Substitutions in a minibinder against XisI

The target is the XisI protein from Nostocales.

Target sequence: MDKLEQYRNIIKKILTEYYEMSNTQISKKYEFEVSERLAIDENRDQYIWFRFGWDDKKQIQHIIIYLTIKNGKVWVEEDATDLCIVDDLLSAGIPQNDIVLGFHHPSKRVFTEFATA

Starting minibinder sequence: NMPNATKEEIKAAINLVRIFPNEYFTIQQKLFITDLVPESQLEKARIIFEGKDEEERKKAKEEFIAYLESQLQ

Every structure and every effect on binding described here comes from computational prediction, and none has been measured.

1. The starting design is the first incumbent, the design to beat. Its Q28 rests on target F32, and its own F32, also in helix 2, lies against target I26 and Y30. Is it true that Q28->H with F32->L would leave binding unaffected? Yes, predicted binding is essentially unchanged, and neither substitution is kept. H28 touches target Y30 and E31 and hydrogen-bonds to the Y30 backbone, while L32 only grazes target I26 and S27. A gain at one position may offset a loss at the other.

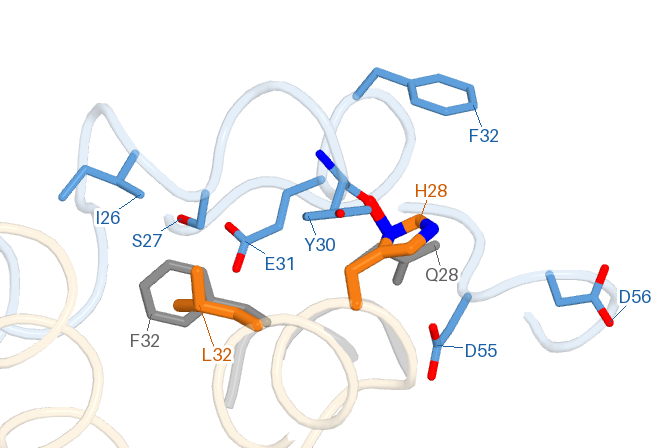
Q28->H and F32->L near target I26, Y30, E31 and F32, with old side chains in gray, new ones in orange and target residues in blue. The close-ups each come from a single predicted structure, whose polar contacts are dashed; some don't hold up in repeat predictions, and the text doesn't count them.

2. Binder I19, in helix 1, nestles among target M21, S22, T81 and L83 and shares a backbone hydrogen bond with D82. Binder F32 meets target I26 and Y30. What happens to binding in the variant with I19->S and F32->W? It is predicted to fall sharply, so the incumbent stays. No reliable bound arrangement emerges. Small, polar serine plausibly fills the isoleucine site poorly, but the bulky tryptophan could also contribute.

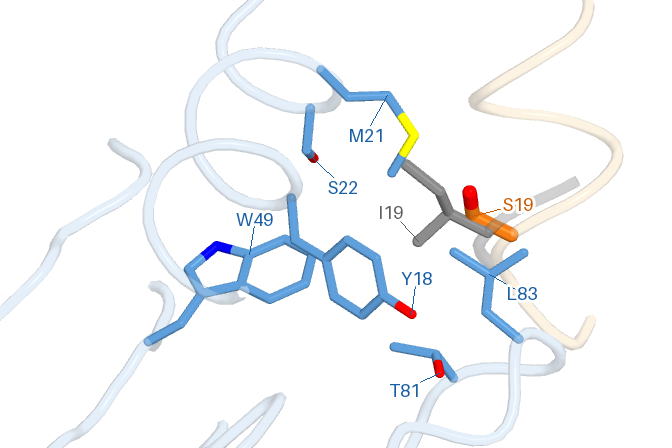
I19->S beside target M21, S22, T81 and L83.

3. In helix 1, binder E9 brushes target Q25, L16 touches target S22, and I19 sits among target M21, S22, T81 and L83. Would dropping the variant with E9->Q, L16->M and I19->V mean missing a better binder? No, predicted binding declines, and the incumbent stands. The variant cannot be placed on the target with confidence, so there are no contacts to show which substitution is responsible.

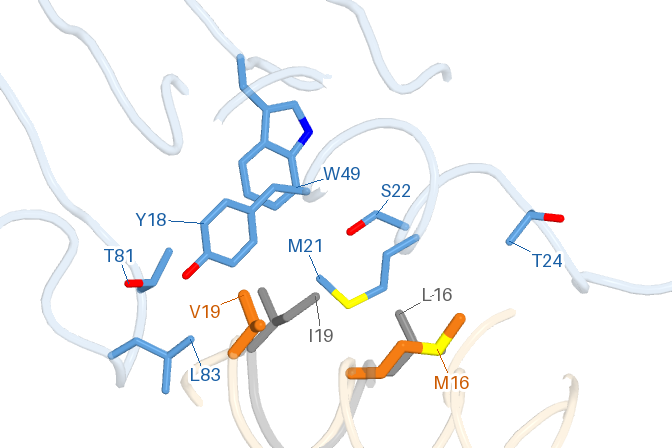
I19->V and L16->M near target M21, S22, T81 and L83.

4. Binder N15, in helix 1, touches target M21, I19 spans target M21, S22, T81 and L83, and Q28 meets target F32. Do N15->W, I19->V and Q28->S make this a better binder? No, it is predicted to be about the same, and none is retained. W15 covers target Y18, M21 and S22, while S28 hydrogen-bonds to the target Y30 backbone. V19 keeps target T81, L83 and the D82 bond but loses M21 and S22; binder L16 and F20 also leave S22. The large tryptophan may compensate for the smaller valine.

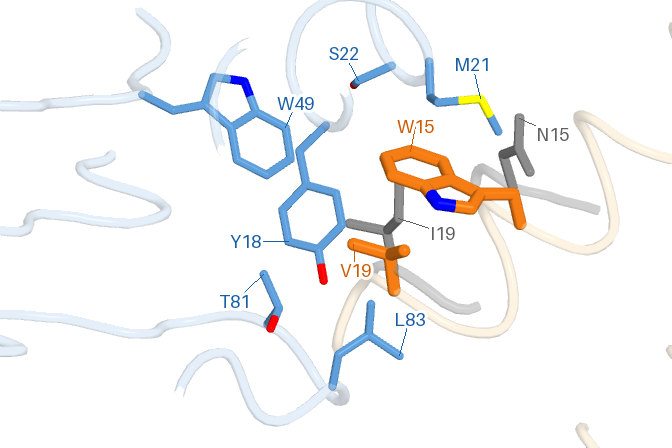
I19->V and N15->W with target Y18, M21, S22, T81 and L83.

5. Binder P21, in the loop after helix 1, lies against target T81 and D82. Is it true that P21->L would leave binding unaffected? Yes, modelled binding hardly moves, and proline stays. Leucine also reaches target A80, but binder Y24 loses contact with target I64, so the extra bulk seems to bring no net benefit.

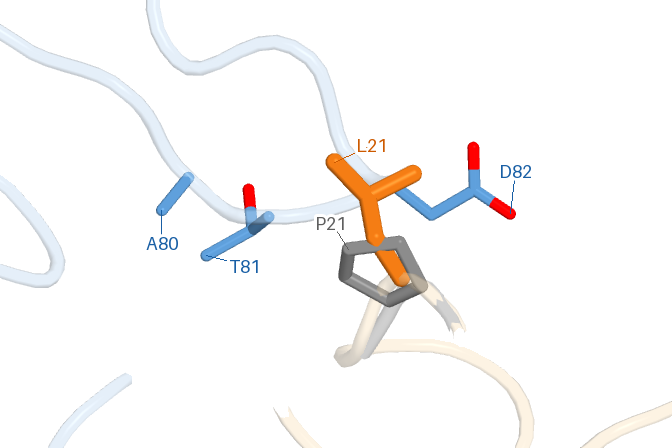
P21->L beside target A80, T81 and D82.

6. In the same loop, binder F20 presses against target S22, W49 and R51. What happens to binding in the F20->Y variant? It is expected to stay put, and the incumbent is unchanged. Tyrosine hydrogen-bonds to target E36 and still touches R51, but no longer S22 or W49. Its hydroxyl appears to trade packing for a polar contact of similar worth.

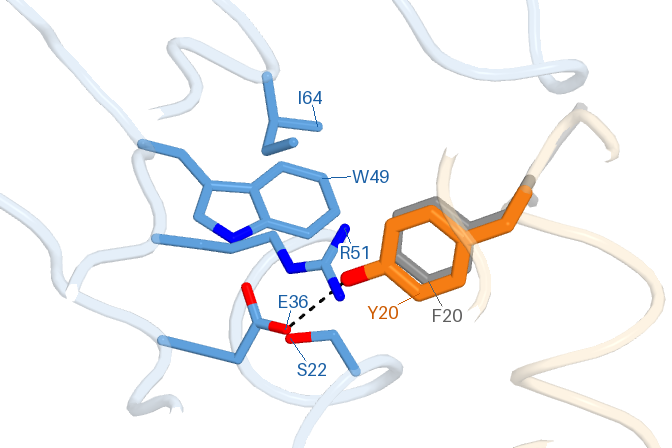
F20->Y among target S22, E36, W49 and R51.

7. Binder P3, in the opening loop, and E56, in helix 4, make no lasting contact with the target. Would leaving out the variant with P3->A and E56->A mean missing a better binder? No, it is predicted to bind about the same and is set aside. Neither alanine engages the target, which probably explains why so little changes.

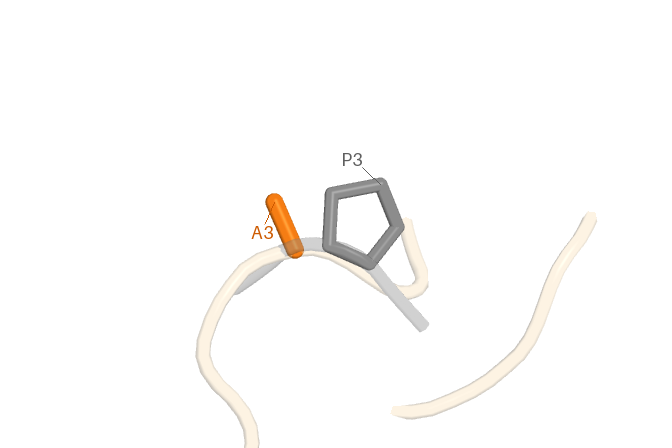
P3->A, with no target residue near enough to be drawn.

8. Binder I19 contacts target M21, S22, T81 and L83, with its backbone bonded to that of D82. Does I19->N make this a better binder? No, it is predicted to be a worse one, so isoleucine stays. Asparagine retains only the backbone bond and the L83 contact. Its neighbours adjust too: binder F20 leaves target R51 and gains T81, while Y24 exchanges target H62 for E36 and R51. This lone substitution suggests that a polar amide is ill suited to a site flanked by methionine and leucine.

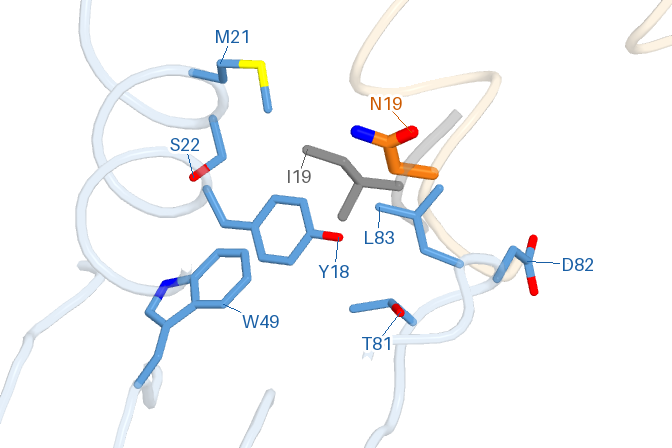
I19->N with target M21, S22, T81, D82 and L83.

9. Binder P21 rests on target T81 and D82. Is it true that P21->A would leave binding unaffected? Yes, computed binding is much the same, and the incumbent remains. Alanine only skims target A80 and D82, and binder Y24 loses target I64. Neither the proline ring nor its close packing appears essential here.

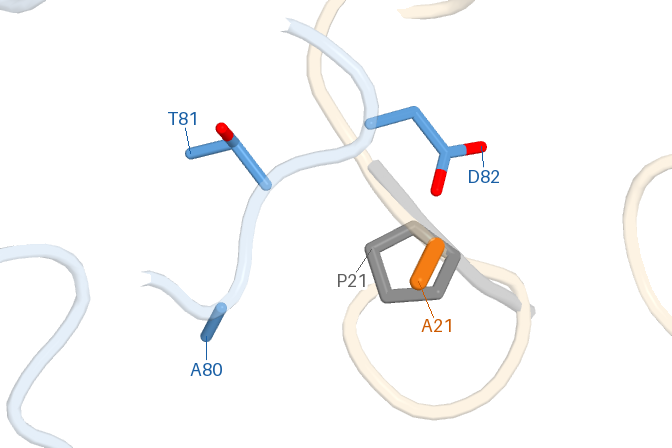
P21->A beside target A80, T81 and D82.

10. Binder L42, in helix 3, has no persistent contact with the target. What happens to binding in the L42->K variant? It is predicted to go up, and this variant becomes the incumbent. Lysine does not engage the target either, so the contacts do not explain the gain. An indirect effect on the binder's fold or overall charge is possible.

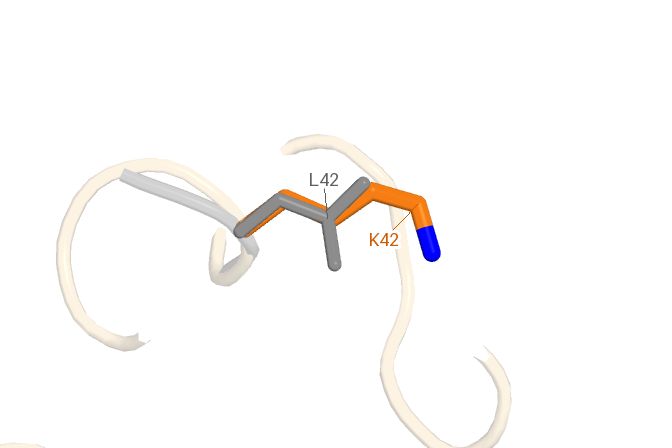
L42->K, with no target residue close enough to appear.

11. In the new incumbent, binder Q28 lies against target Y30 and F32. Would dropping Q28->D from the panel mean missing a better binder? Yes, predicted binding improves, and D28 is carried forward alongside K42. Aspartate keeps target F32 and hydrogen-bonds to the E33 backbone. Binder E9, I27 and F32 gain contacts with target I26, D56 and F32, respectively, while Y24 loses target H62. The nearby target side chains include several acids, so a well-placed bond to the backbone is a likelier explanation than charge attraction.

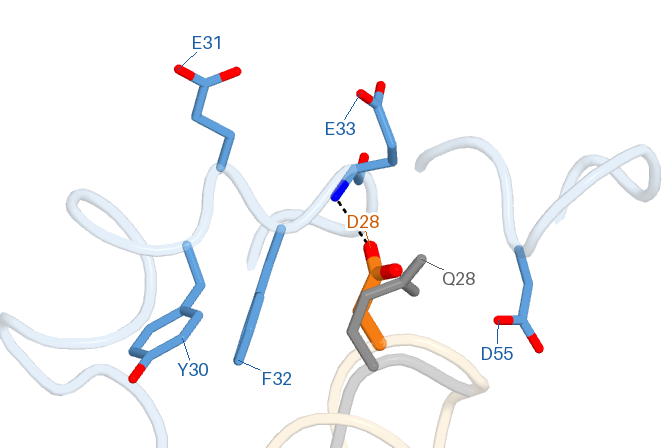
Q28->D near target Y30, E31, F32 and E33.

12. Binder P21 touches target T81 and D82, D28 holds target F32 and the E33 backbone, and Q29, in helix 2, grazes target F32, E36 and R51. Do P21->N, D28->F and Q29->D make this a better binder? No, it is predicted to be far worse, and all three are discarded. N21 hydrogen-bonds to the target A80 backbone, F28 meets target Y30, E31, D55 and D56, and D29 forms a salt bridge with target R51. Losing the E33 bond and placing a nonpolar ring among acids may outweigh these new contacts, though no substitution is isolated.

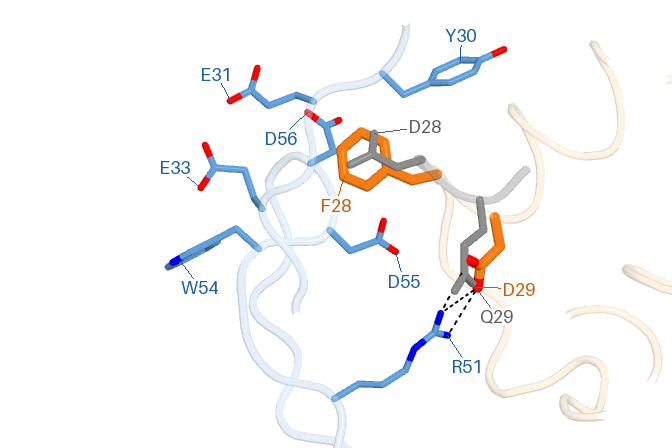
D28->F and Q29->D with target Y30, E31, E33, R51, D55 and D56.

13. Binder E9 touches target I26 and pairs with K29, N15 rests on target M21, and F20 meets target S22, W49 and R51. Is it true that E9->D, N15->Q and F20->T would leave binding unaffected? No, predicted binding drops steeply, and the incumbent holds. D9 only brushes target Q25, Q15 hydrogen-bonds to target S22 and the Y18 backbone, and T20 bonds to target R51. The binder shifts, and its R18 takes over from I19 in the backbone bond to target D82. Removing the aromatic ring at 20 may unseat the loop, but the other substitutions could share the blame.

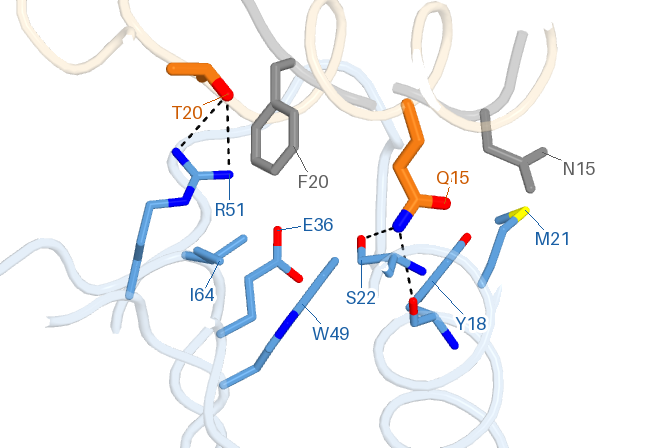
F20->T and N15->Q near target Y18, M21, S22, W49 and R51.

14. Binder P21 sits on target T81 and D82, whereas L31, in helix 2, has no stable target contact. What happens to binding in the variant with P21->R and L31->K? It is expected to rise, and both enter the incumbent. Arginine lies along target A80, T81 and D82 and hydrogen-bonds to the backbones of D79 and T81, while K31 stays out of the interface. A long, positive hydrogen-bond donor plausibly suits this acidic loop, although an indirect benefit from the lysine cannot be excluded.

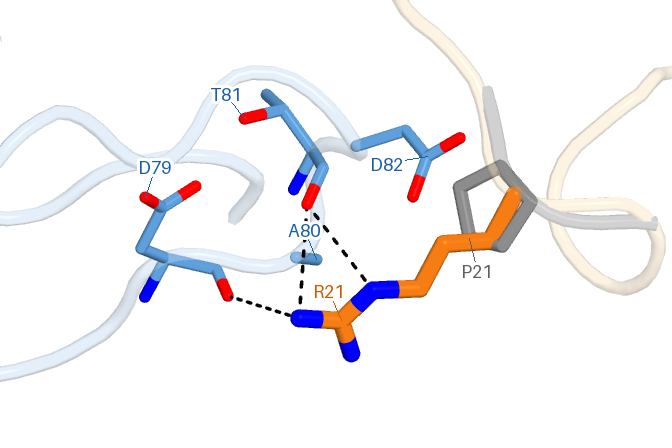
P21->R beside target D79, A80, T81 and D82.

15. Binder E9 touches target I26, pairs with K29 and hydrogen-bonds to Y30. Binder R21 engages target D79 through D82, while its loop neighbour N22 has no regular target partner. Would skipping the variant with E9->D, R21->P and N22->R mean missing a better binder? Yes, it is predicted to bind better and becomes the incumbent. D9 hydrogen-bonds to the side chain and backbone of target S27 and lies against Y30. Binder A12 and N15 now reach target T24, and L16 reaches target F32. P21 keeps the packing on target A80 through D82 without arginine's bonds, and R22 makes no lasting contact. The shorter acid may seat helix 1 better, but its effect is not separated from the others.

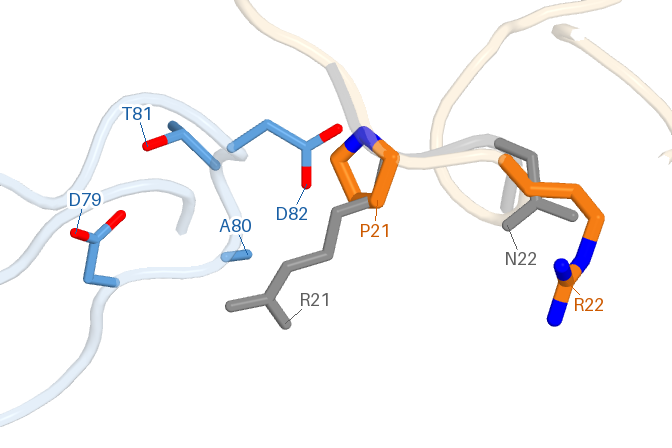
R21->P and N22->R near target D79, A80, T81 and D82.

16. Binder D9 engages target S27 and Y30, and I27, in helix 2, rests on target D55 and bonds to it through its own backbone. Do D9->A and I27->R make this a better binder? No, modelled binding is much weaker, and neither is kept. R27 preserves the D55 bond and gains a salt bridge with target D56, but A9 merely grazes target I26. Helix 1 also loses its contacts with target T24 and F32. Removing the S27 bonds is a plausible cause, though the arginine may carry its own cost.

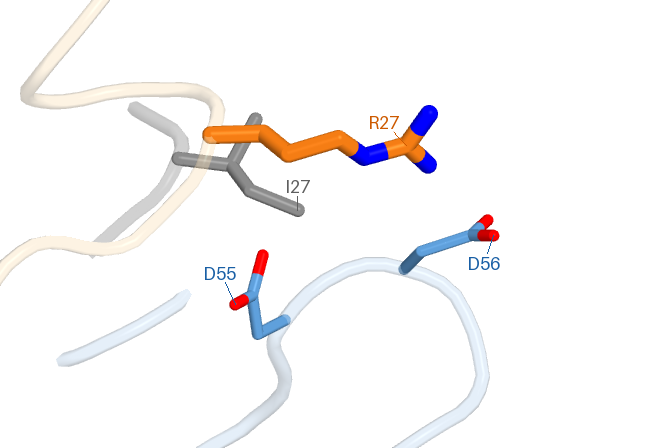
I27->R beside target D55 and D56.

17. Binder F32 lies against target I26, Y30 and F32. Is it true that F32->L alone would leave binding unaffected? No, predicted binding falls a long way, and phenylalanine stays. Leucine touches the same three residues, yet binder D9 loses a hydrogen bond to target S27 and its packing against S27 and Y30. The ring may hold this target loop where D9 can reach it. That could explain why leucine is tolerated in variant 1, which lacks D9 and also carries H28.

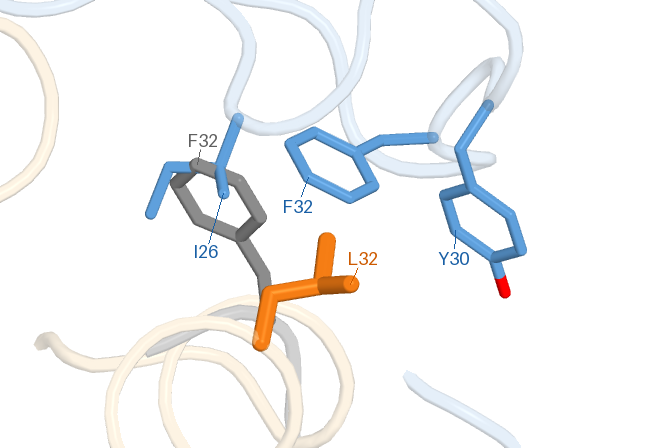
Binder F32->L with target I26, Y30 and F32.

The best design overall is variant 15, which is predicted to bind far better than the starting design. It carries E9->D, N22->R, Q28->D, L31->K and L42->K, with position 21 back at proline.

Final sequence: NMPNATKEDIKAAINLVRIFPREYFTIDQKKFITDLVPESQKEKARIIFEGKDEEERKKAKEEFIAYLESQLQ

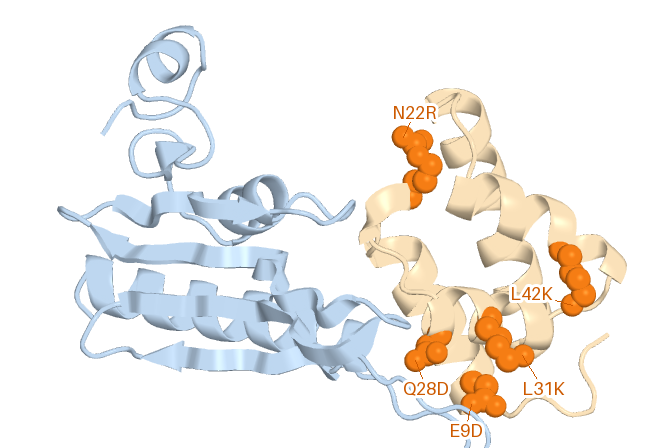
The whole final complex, with the target in pale blue, the binder in pale orange and side chains that differ from the start as orange spheres.

The predictions favor a nonpolar centre on the binder: isoleucine at 19, set among target M21, W49 and L83 with its backbone bonded to D82, and an aromatic ring at 20 beside target R51. Binder Y24 and I27 add backbone hydrogen bonds to target R51 and D55, and binder R57 and K61 form salt bridges with target D82, though none of these four is tested alone.

Along the target loop from T24 to E33, the predictions favor phenylalanine at binder position 32 and short acids that accept hydrogen bonds: aspartate at 28 and, less certainly, at 9. Position 21 is permissive, accommodating proline, leucine, alanine or arginine. Positive residues outside the interface also appear in improved designs, but only K42 shows a benefit by itself.

The predictions disfavor polar residues at 19 and, once D9 is in place, leucine at 32. Threonine at 20, phenylalanine at 28 and alanine at 9 are suspect too, although each appears only with other substitutions. New salt bridges and hydrogen bonds do not rescue those variants, so an added contact is best judged against what is lost with it.